Q: An isoleucine in a loop, with nanobody side chains gathered around it, marks this site on a putative addiction module toxin of the RelE/StbE family from Magnetofaba australis.

The target sequence, possibly a single domain, is: MIVKWLDSAIADLAEIRTYIAQDNPDAASMVADRIVQITDHLKDYPNIGKTSQISNARELVIAGIPYKLVYRVTSNTVEILTVFHTSRKPNP

The starting nanobody is: EVQLVESGGGLVQAGGSLRLSCVASGISIDGELMAWYRQPPGNERDWVATIHRSLILYADSVKGRFTVSRDNAKNTLYLQMNSLEPEDTATYYCWDFFGDIWGQGTLVTVSS

The predicted pose of the binder on its target:
């Protein structure tokens, strides 16, 4: 399995990093690193996320930080669709 | 208050075209994660397309025939439906992911 960050998700991550870094650059790096690390785990465990309201997609709550990923699995690729702070969508 | 209002549905012959509109109020649609769904009579709601920023994804059944676009100035999401088939008969809904808000739907009937 390979991980592909779609352009929309790259933009999401950049906005998250910029927003946090205004007040805490170390926290911005830590959060971004954790997000990237969990996408690496999806290579081995692509089905650990729950089914999303977005069809053909899964959602994964990232342990230790208040962020979720939405991703979809194709034949050999995990595509990251979006990443967002959990406060933007409390419990689907 | 966030609201989504679909319009543009109606009766159309097979092979024809329609453009649906989803007008949003209470939120900006600019870059927003939104989707089109449809519910055929007596069936479950089926995914049609998703838009997030400039990324657009389509269900295989509509790819090449339907096009999603948005007009930020009018705060409106569009679904252009071409080469319509009787199987496209459904109530079409727009949906906002982050607000979890659905419109009331607009009925499309495609006659053979």
């Amino acid at each position: 399995m390979i991980v592909k960050w779609l352009d929309s998700a790259i933009a999401d991550l950049a906005e998250i990093r910029t927003y946090i870094a205004q007040d805490n650059p170390d926290a911005a790096s830590m959060v971004a690193d954790r997000i990237v690390q969990i996408t690496d785990h999806l290579k081995d465990y692509p089905n650990i996320g729950k089914t999303s309201q977005i069809s053909n997609a899964r959602e994964l709550v990232i342990a230790g930080i208040p962020y979720k990923l939405v991703y979809r699995v194709t034949s050999n690729t995990v595509e990251i669709l979006t990443v967002f702070h959990t406060s933007r969508k409390p419990n689907p | 208050e966030v609201q989504l209002v679909e319009s543009g549905g109606g009766l159309v012959q097979a092979g024809g075209s329609l453009r649906l509109s989803c007008v949003a109020s209470g939120i900006s649609i600019d870059g927003e994660l939104m989707a089109w769904y449809r519910q055929p009579p007596g069936n479950e709601r089926d995914w049609v397309a998703t838009i997030h920023r400039s990324l657009i994804l389509y269900a295989d059944s509509v790819k090449g025939r339907f096009t999603v676009s948005r007009d930020n100035a009018k705060n409106t999401l569009y679904l252009q439906m071409n080469s319509l088939e009787p199987e496209d008969t459904a109530t079409y809904y727009c949906w906002d992911f982050f607000g979890d808000i659905w419109g009331q739907g607009t009925l499309v009937t495609v006659s053979s």

What surrounds that isoleucine?

A: The target's I54 shares its loop with Q53 and S55. The site also includes strands carrying E59, R72, L81, T82 and F84, a helix with S8, D12 and E15, and further along, R88 and K89. All structures and effects here are computed, and none is confirmed by experiment. Numbering is sequential along each chain, with no antibody scheme. Each step is compared with the template, the best design so far.

Q: The first step is F98G, in CDR3. What happens when the phenylalanine resting on the target's F84 and R88 goes?

A: Predicted binding is far weaker, and the complex has no reliable arrangement. Glycine removes the ring and loosens the backbone, and either could matter.

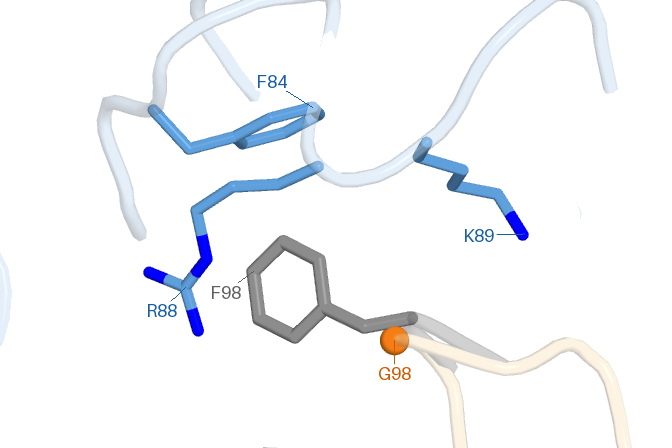
F98G beside the target's F84, R88 and K89, with the old side chain gray, the new residue orange and target residues blue. In every panel, a dashed line is a polar contact in that particular model; the description keeps to bonds found in a majority of the models.

Q: Its neighbor F97 lies against the target's I54, F84 and K89, with a backbone hydrogen bond to K89. How does F97Y fare?

A: Predicted affinity increases, and this becomes the template. Tyrosine keeps those contacts and adds packing and a hydrogen bond with the target's E59. Its hydroxyl probably supplies the gain by reaching a carboxylate beside the nonpolar patch.

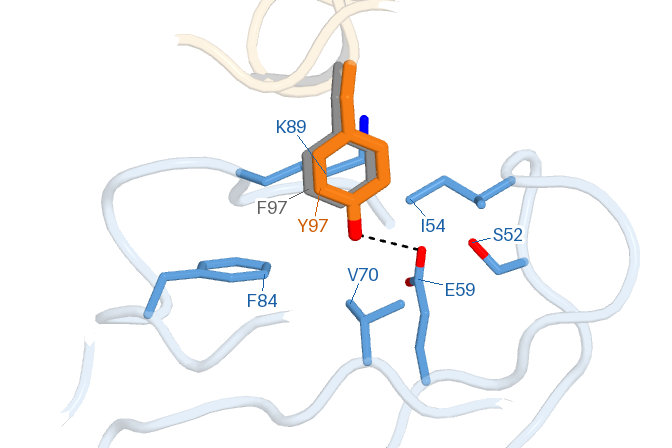
F97Y among the target's I54, E59, F84 and K89.

Q: What if Y97P replaces that tyrosine, which spans the target's I54, E59, F84 and K89?

A: It is predicted to be severely damaging, leaving no trustworthy pose. Proline has no aromatic ring or backbone NH, and it may also distort the loop.

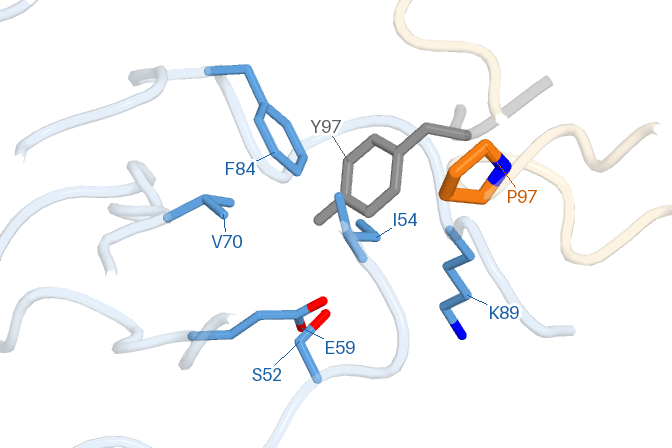
Y97P near the target's I54, E59, F84 and K89.

Q: In CDR2, H52 touches the target's S8 and hydrogen bonds to D12 and T82. What does H52Q do?

A: Computed binding goes down sharply, and the nanobody's placement becomes uncertain. Glutamine can form hydrogen bonds too, so that ability alone seems insufficient here.

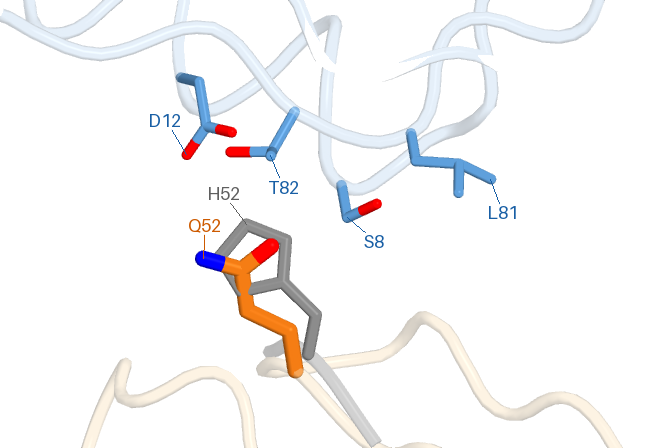
H52Q with the target's S8, D12, L81 and T82.

Q: And Y97H, putting a different ring where tyrosine meets the target's I54, F84 and E59?

A: The replacement is predicted to be strongly deleterious, with no dependable complex. Histidine is smaller and more polar, so it likely covers the patch poorly and falls short of E59.

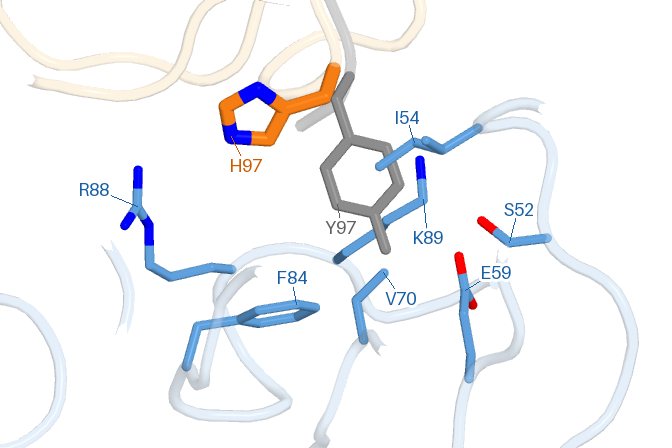
Y97H amid the target's I54, E59, F84 and K89.

Q: Y97V offers those same target residues a purely nonpolar side chain. What follows?

A: Predicted affinity decreases greatly, and no clear binding mode emerges. Short, branched valine probably cannot span the surface that the ring covers.

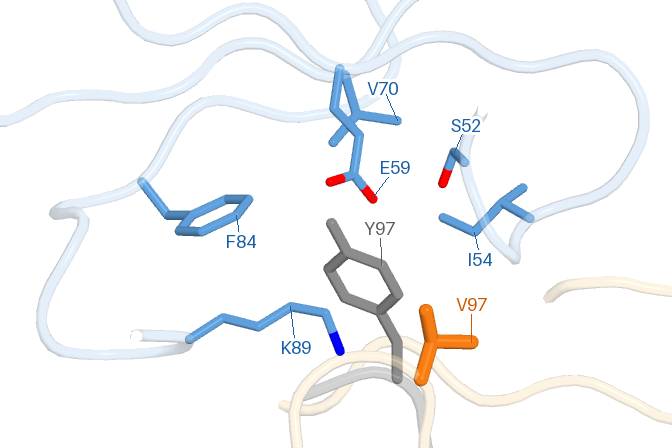
Y97V facing the target's I54, E59, F84 and K89.

Q: L33, in CDR1, sits against the target's I54 and T82. How does L33S do?

A: Predicted binding is much weaker, without a convincing pose. A small polar serine would presumably leave a gap beside I54.

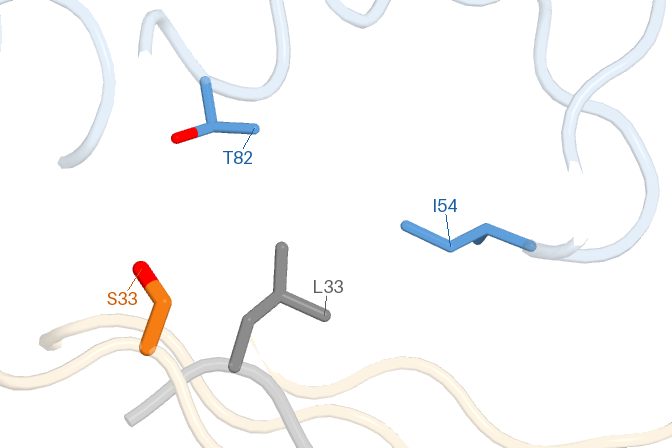
L33S next to the target's I54 and T82.

Q: The next step is E32Q+L55T. In CDR1, E32 forms a salt bridge with the target's R88, and in CDR2, L55 leans on the target's L6 and S8. What is the result?

A: Computed binding goes up substantially, and both replacements enter the template. Q32 hydrogen bonds to R88, while T55 stays against L6 and adds a hydrogen bond to the S8 backbone. The nanobody's H52 also gains packing on the target's D12 and T82, and its L57 reaches L6. A smaller side chain at 55 may let CDR2 sit closer, but this step cannot divide the credit.

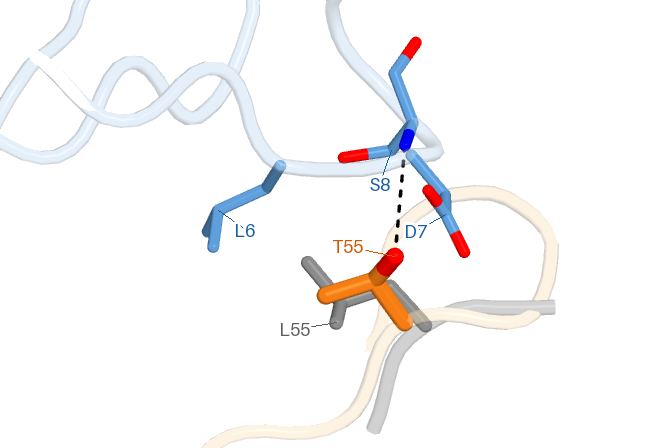
L55T beside the target's L6, D7 and S8.

Q: What about Y97F now, with tyrosine on the target's I54, F84 and K89 and hydrogen bonded to E59?

A: Predicted affinity decreases steeply. Phenylalanine retains the packing and the backbone bond to K89, but loses the bond to E59. That points to the hydroxyl as an important contributor.

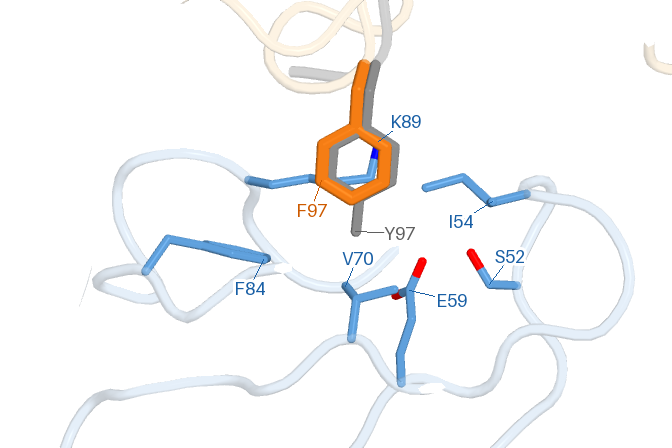
Y97F with the target's I54, E59, F84 and K89.

Q: L57, in CDR2, rests on the target's L6 and R72. How does L57D change things?

A: It is predicted to be damaging. Aspartate forms a salt bridge with R72 but leaves L6, and the nanobody's T55 and H52 lose packing on L6 and D12 respectively. The charge pair apparently does not repay the lost nonpolar contact.

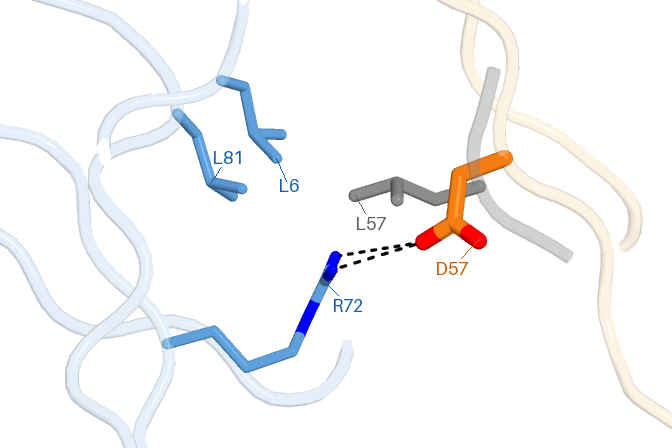
L57D near the target's L6, R72 and L81.

Q: F98Y adds a hydroxyl to the ring lying on the target's F84 and R88. What is its effect?

A: Computed binding goes down. Tyrosine touches the same residues, so the contacts leave the decline unexplained.

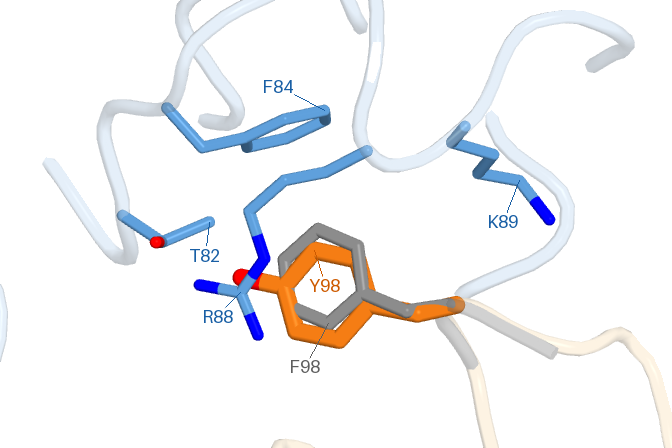
F98Y against the target's T82, F84 and R88.

Q: H52 now touches the target's S8, D12, L81 and T82, hydrogen bonding to D12 and T82. What about H52R?

A: Predicted binding is stronger, and R52 joins the template. It keeps S8 and forms a salt bridge with D12, though it gives up L81 and T82 and approaches the target's positive R88. Elsewhere in the nanobody, the G31 backbone bonds to R88, L33 reaches L81, and T55 gains another hydrogen bond to S8. The charge pair and these adjustments plausibly outweigh the repulsion.

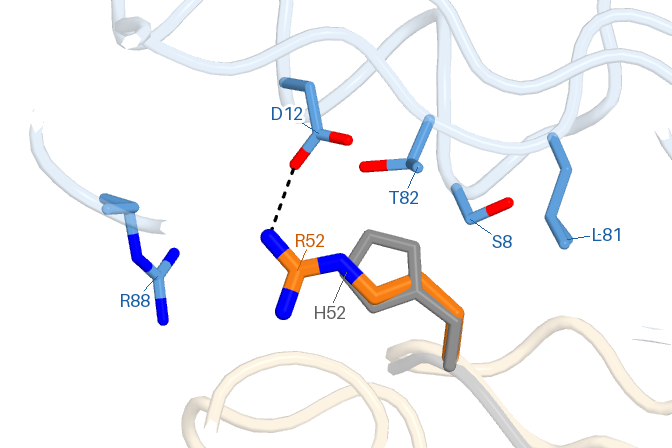
H52R among the target's S8, D12, T82 and R88.

Q: In this template, L57 contacts the target's L6, R72 and L81. How does L57D fare here?

A: It is predicted to be highly deleterious, and no credible pose remains. The penalty may be larger this time because the leucine also covers L81.

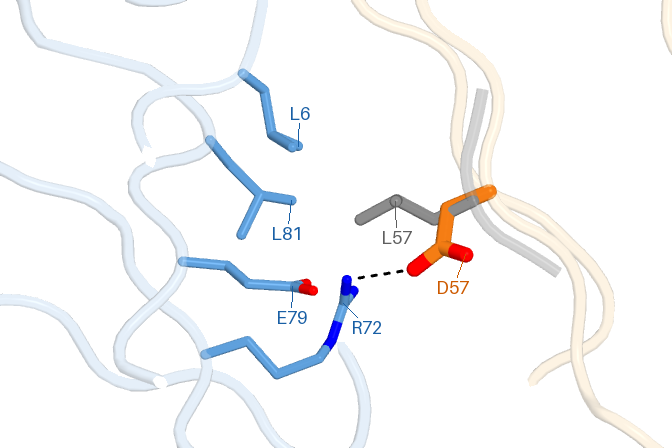
L57D with the target's L6, R72, E79 and L81.

Q: And F98Y on this template, where phenylalanine still meets the target's F84 and R88?

A: Predicted affinity decreases. Tyrosine keeps both contacts and even hydrogen bonds to the target's T82. Perhaps that bond does not offset taking the hydroxyl out of water, though the contacts do not settle it.

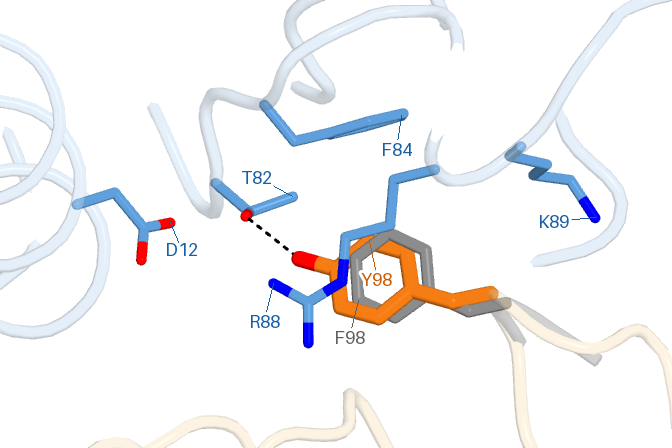
F98Y beside the target's T82, F84 and R88.

Q: Consider T55L+F98Y. T55 touches the target's L6 and hydrogen bonds to S8, while F98 lies on F84 and R88. What happens?

A: Predicted binding is weaker. The nanobody shifts, placing L55 on the target's L81 and T82. Y98 adds contact with S87 and a bond to the H85 backbone, and the nanobody's I27 and Q32 engage R88. However, its G31 loses R88 and its L33 leaves L81 and T82. The new contacts seem not to compensate, and neither replacement can take sole blame.

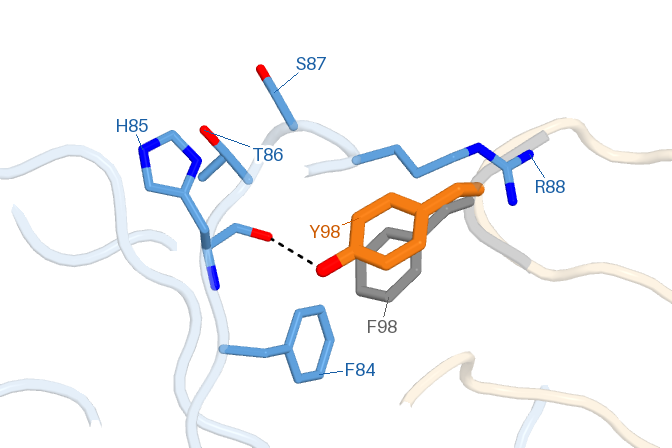
F98Y with the target's F84, H85, S87 and R88.

Q: What does T55L do alone, replacing the threonine at the target's L6 and S8?

A: Computed binding goes down a long way, further than with the pair. Leucine again moves to L81 and T82 in a shifted pose. The nanobody's R52 gains a bond to T82, but its R53 nears the like-charged R88, L33 leaves L81 and T82, and Y37 loses its bond to the target's S55 backbone. Threonine's small size and bonds to S8 probably help hold the orientation.

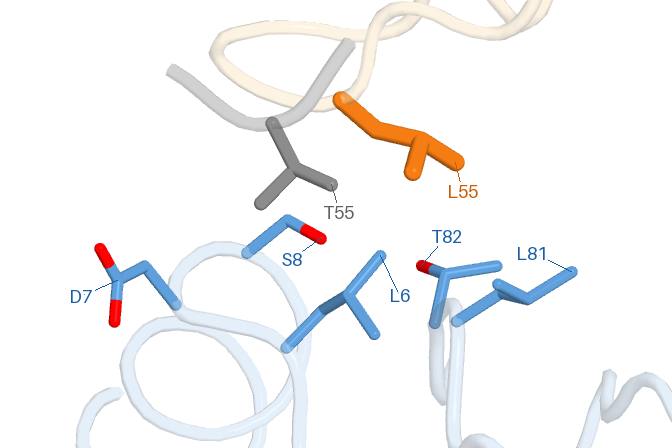
T55L near the target's L6, S8, L81 and T82.

Q: L33 currently covers the target's I54, L81 and T82. How about L33A?

A: Predicted affinity decreases drastically, and the docking is unresolved. Since nonpolar alanine suffers as serine does, leucine's bulk is likely what counts.

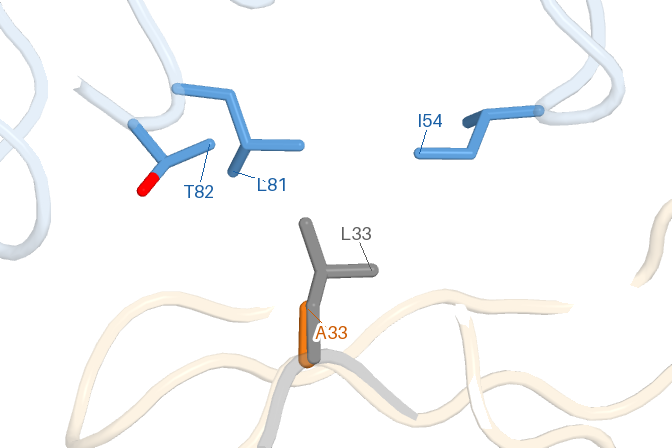
L33A facing the target's I54, L81 and T82.

Q: W95, in CDR3, lies along the target's Q53 and I54. What comes of W95Y?

A: It is predicted to be deleterious. Tyrosine only grazes Q53 and loses I54. The nanobody's T50 picks up I54, but its L33, L57 and Y97 lose packing on T82, L6 and E59 respectively. Tryptophan's broader ring seems to seat the loop better.

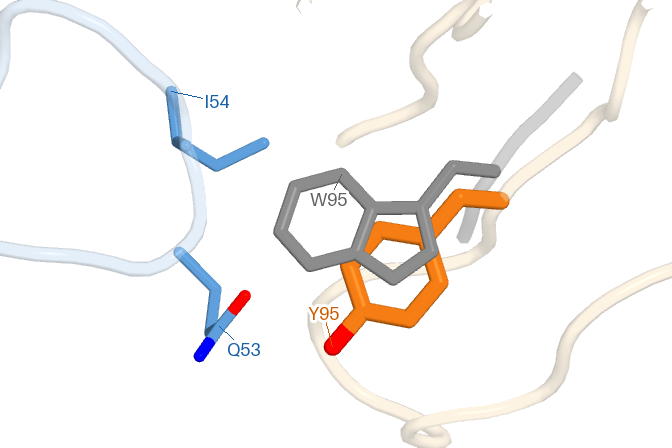
W95Y beside the target's Q53 and I54.

Q: Y97D+F98L changes both rings. Y97 contacts the target's I54, E59, V70, F84 and K89, and F98 contacts F84 and R88. What is the outcome?

A: Predicted binding is far weaker. The nanobody adopts a different pose, with D97 forming a salt bridge to the target's R34 and L98 finding no consistent partner. Losing both rings probably undoes the original fit, and aspartate would face the like-charged E59, but the two effects are not separated.

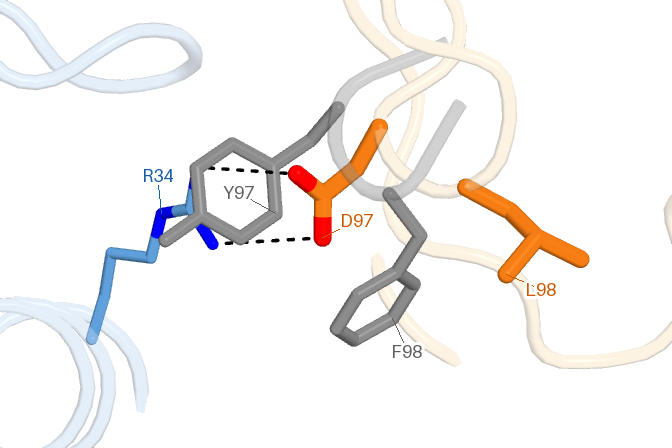
Y97D+F98L with the target's R34.

Q: Which design comes out best overall?

A: The one carrying E32Q+H52R+L55T+F97Y. Its predicted binding is much stronger than the starting nanobody's, and its interface is modelled with confidence.

Its sequence is: EVQLVESGGGLVQAGGSLRLSCVASGISIDGQLMAWYRQPPGNERDWVATIRRSTILYADSVKGRFTVSRDNAKNTLYLQMNSLEPEDTATYYCWDYFGDIWGQGTLVTVSS

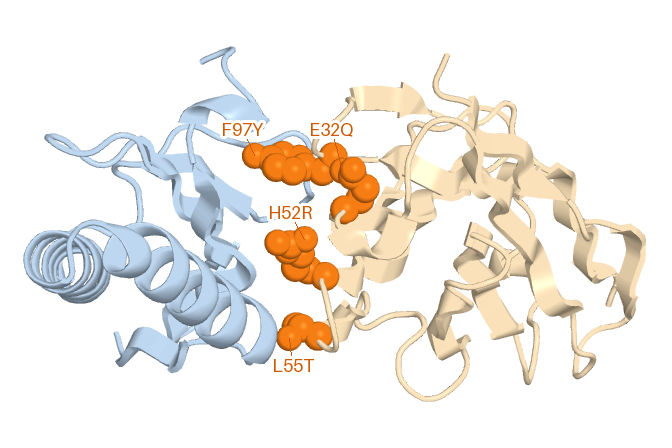
The whole final complex, with the target pale blue, the nanobody pale orange and side chains that differ from the start as orange spheres.

Q: What does this target want from a binder?

A: The predictions favor large side chains around the target's I54 and F84: leucine at nanobody position 33, tryptophan at 95, phenylalanine at 98, and tyrosine at 97, whose hydroxyl reaches the target's E59.

Along the helix, they favor arginine at 52, paired with the target's D12, and threonine at 55, bonded to S8. Leucine at 57 suits the target's L6, R72 and L81. Glutamine at 32 is retained, but its own contribution is unknown.

Other nanobody contacts stay in the design without being tested. R53 pairs with the target's D12 and E15, Y37 and W47 hold the loop at S55, and D100 bonds to Q53.

The predictions argue against shrinking 33, 95, 97 or 98, and against glutamine at 52, leucine at 55, aspartate at 57 or tyrosine at 98. On this surface, a new polar contact appears to be a poor trade when it costs nonpolar packing.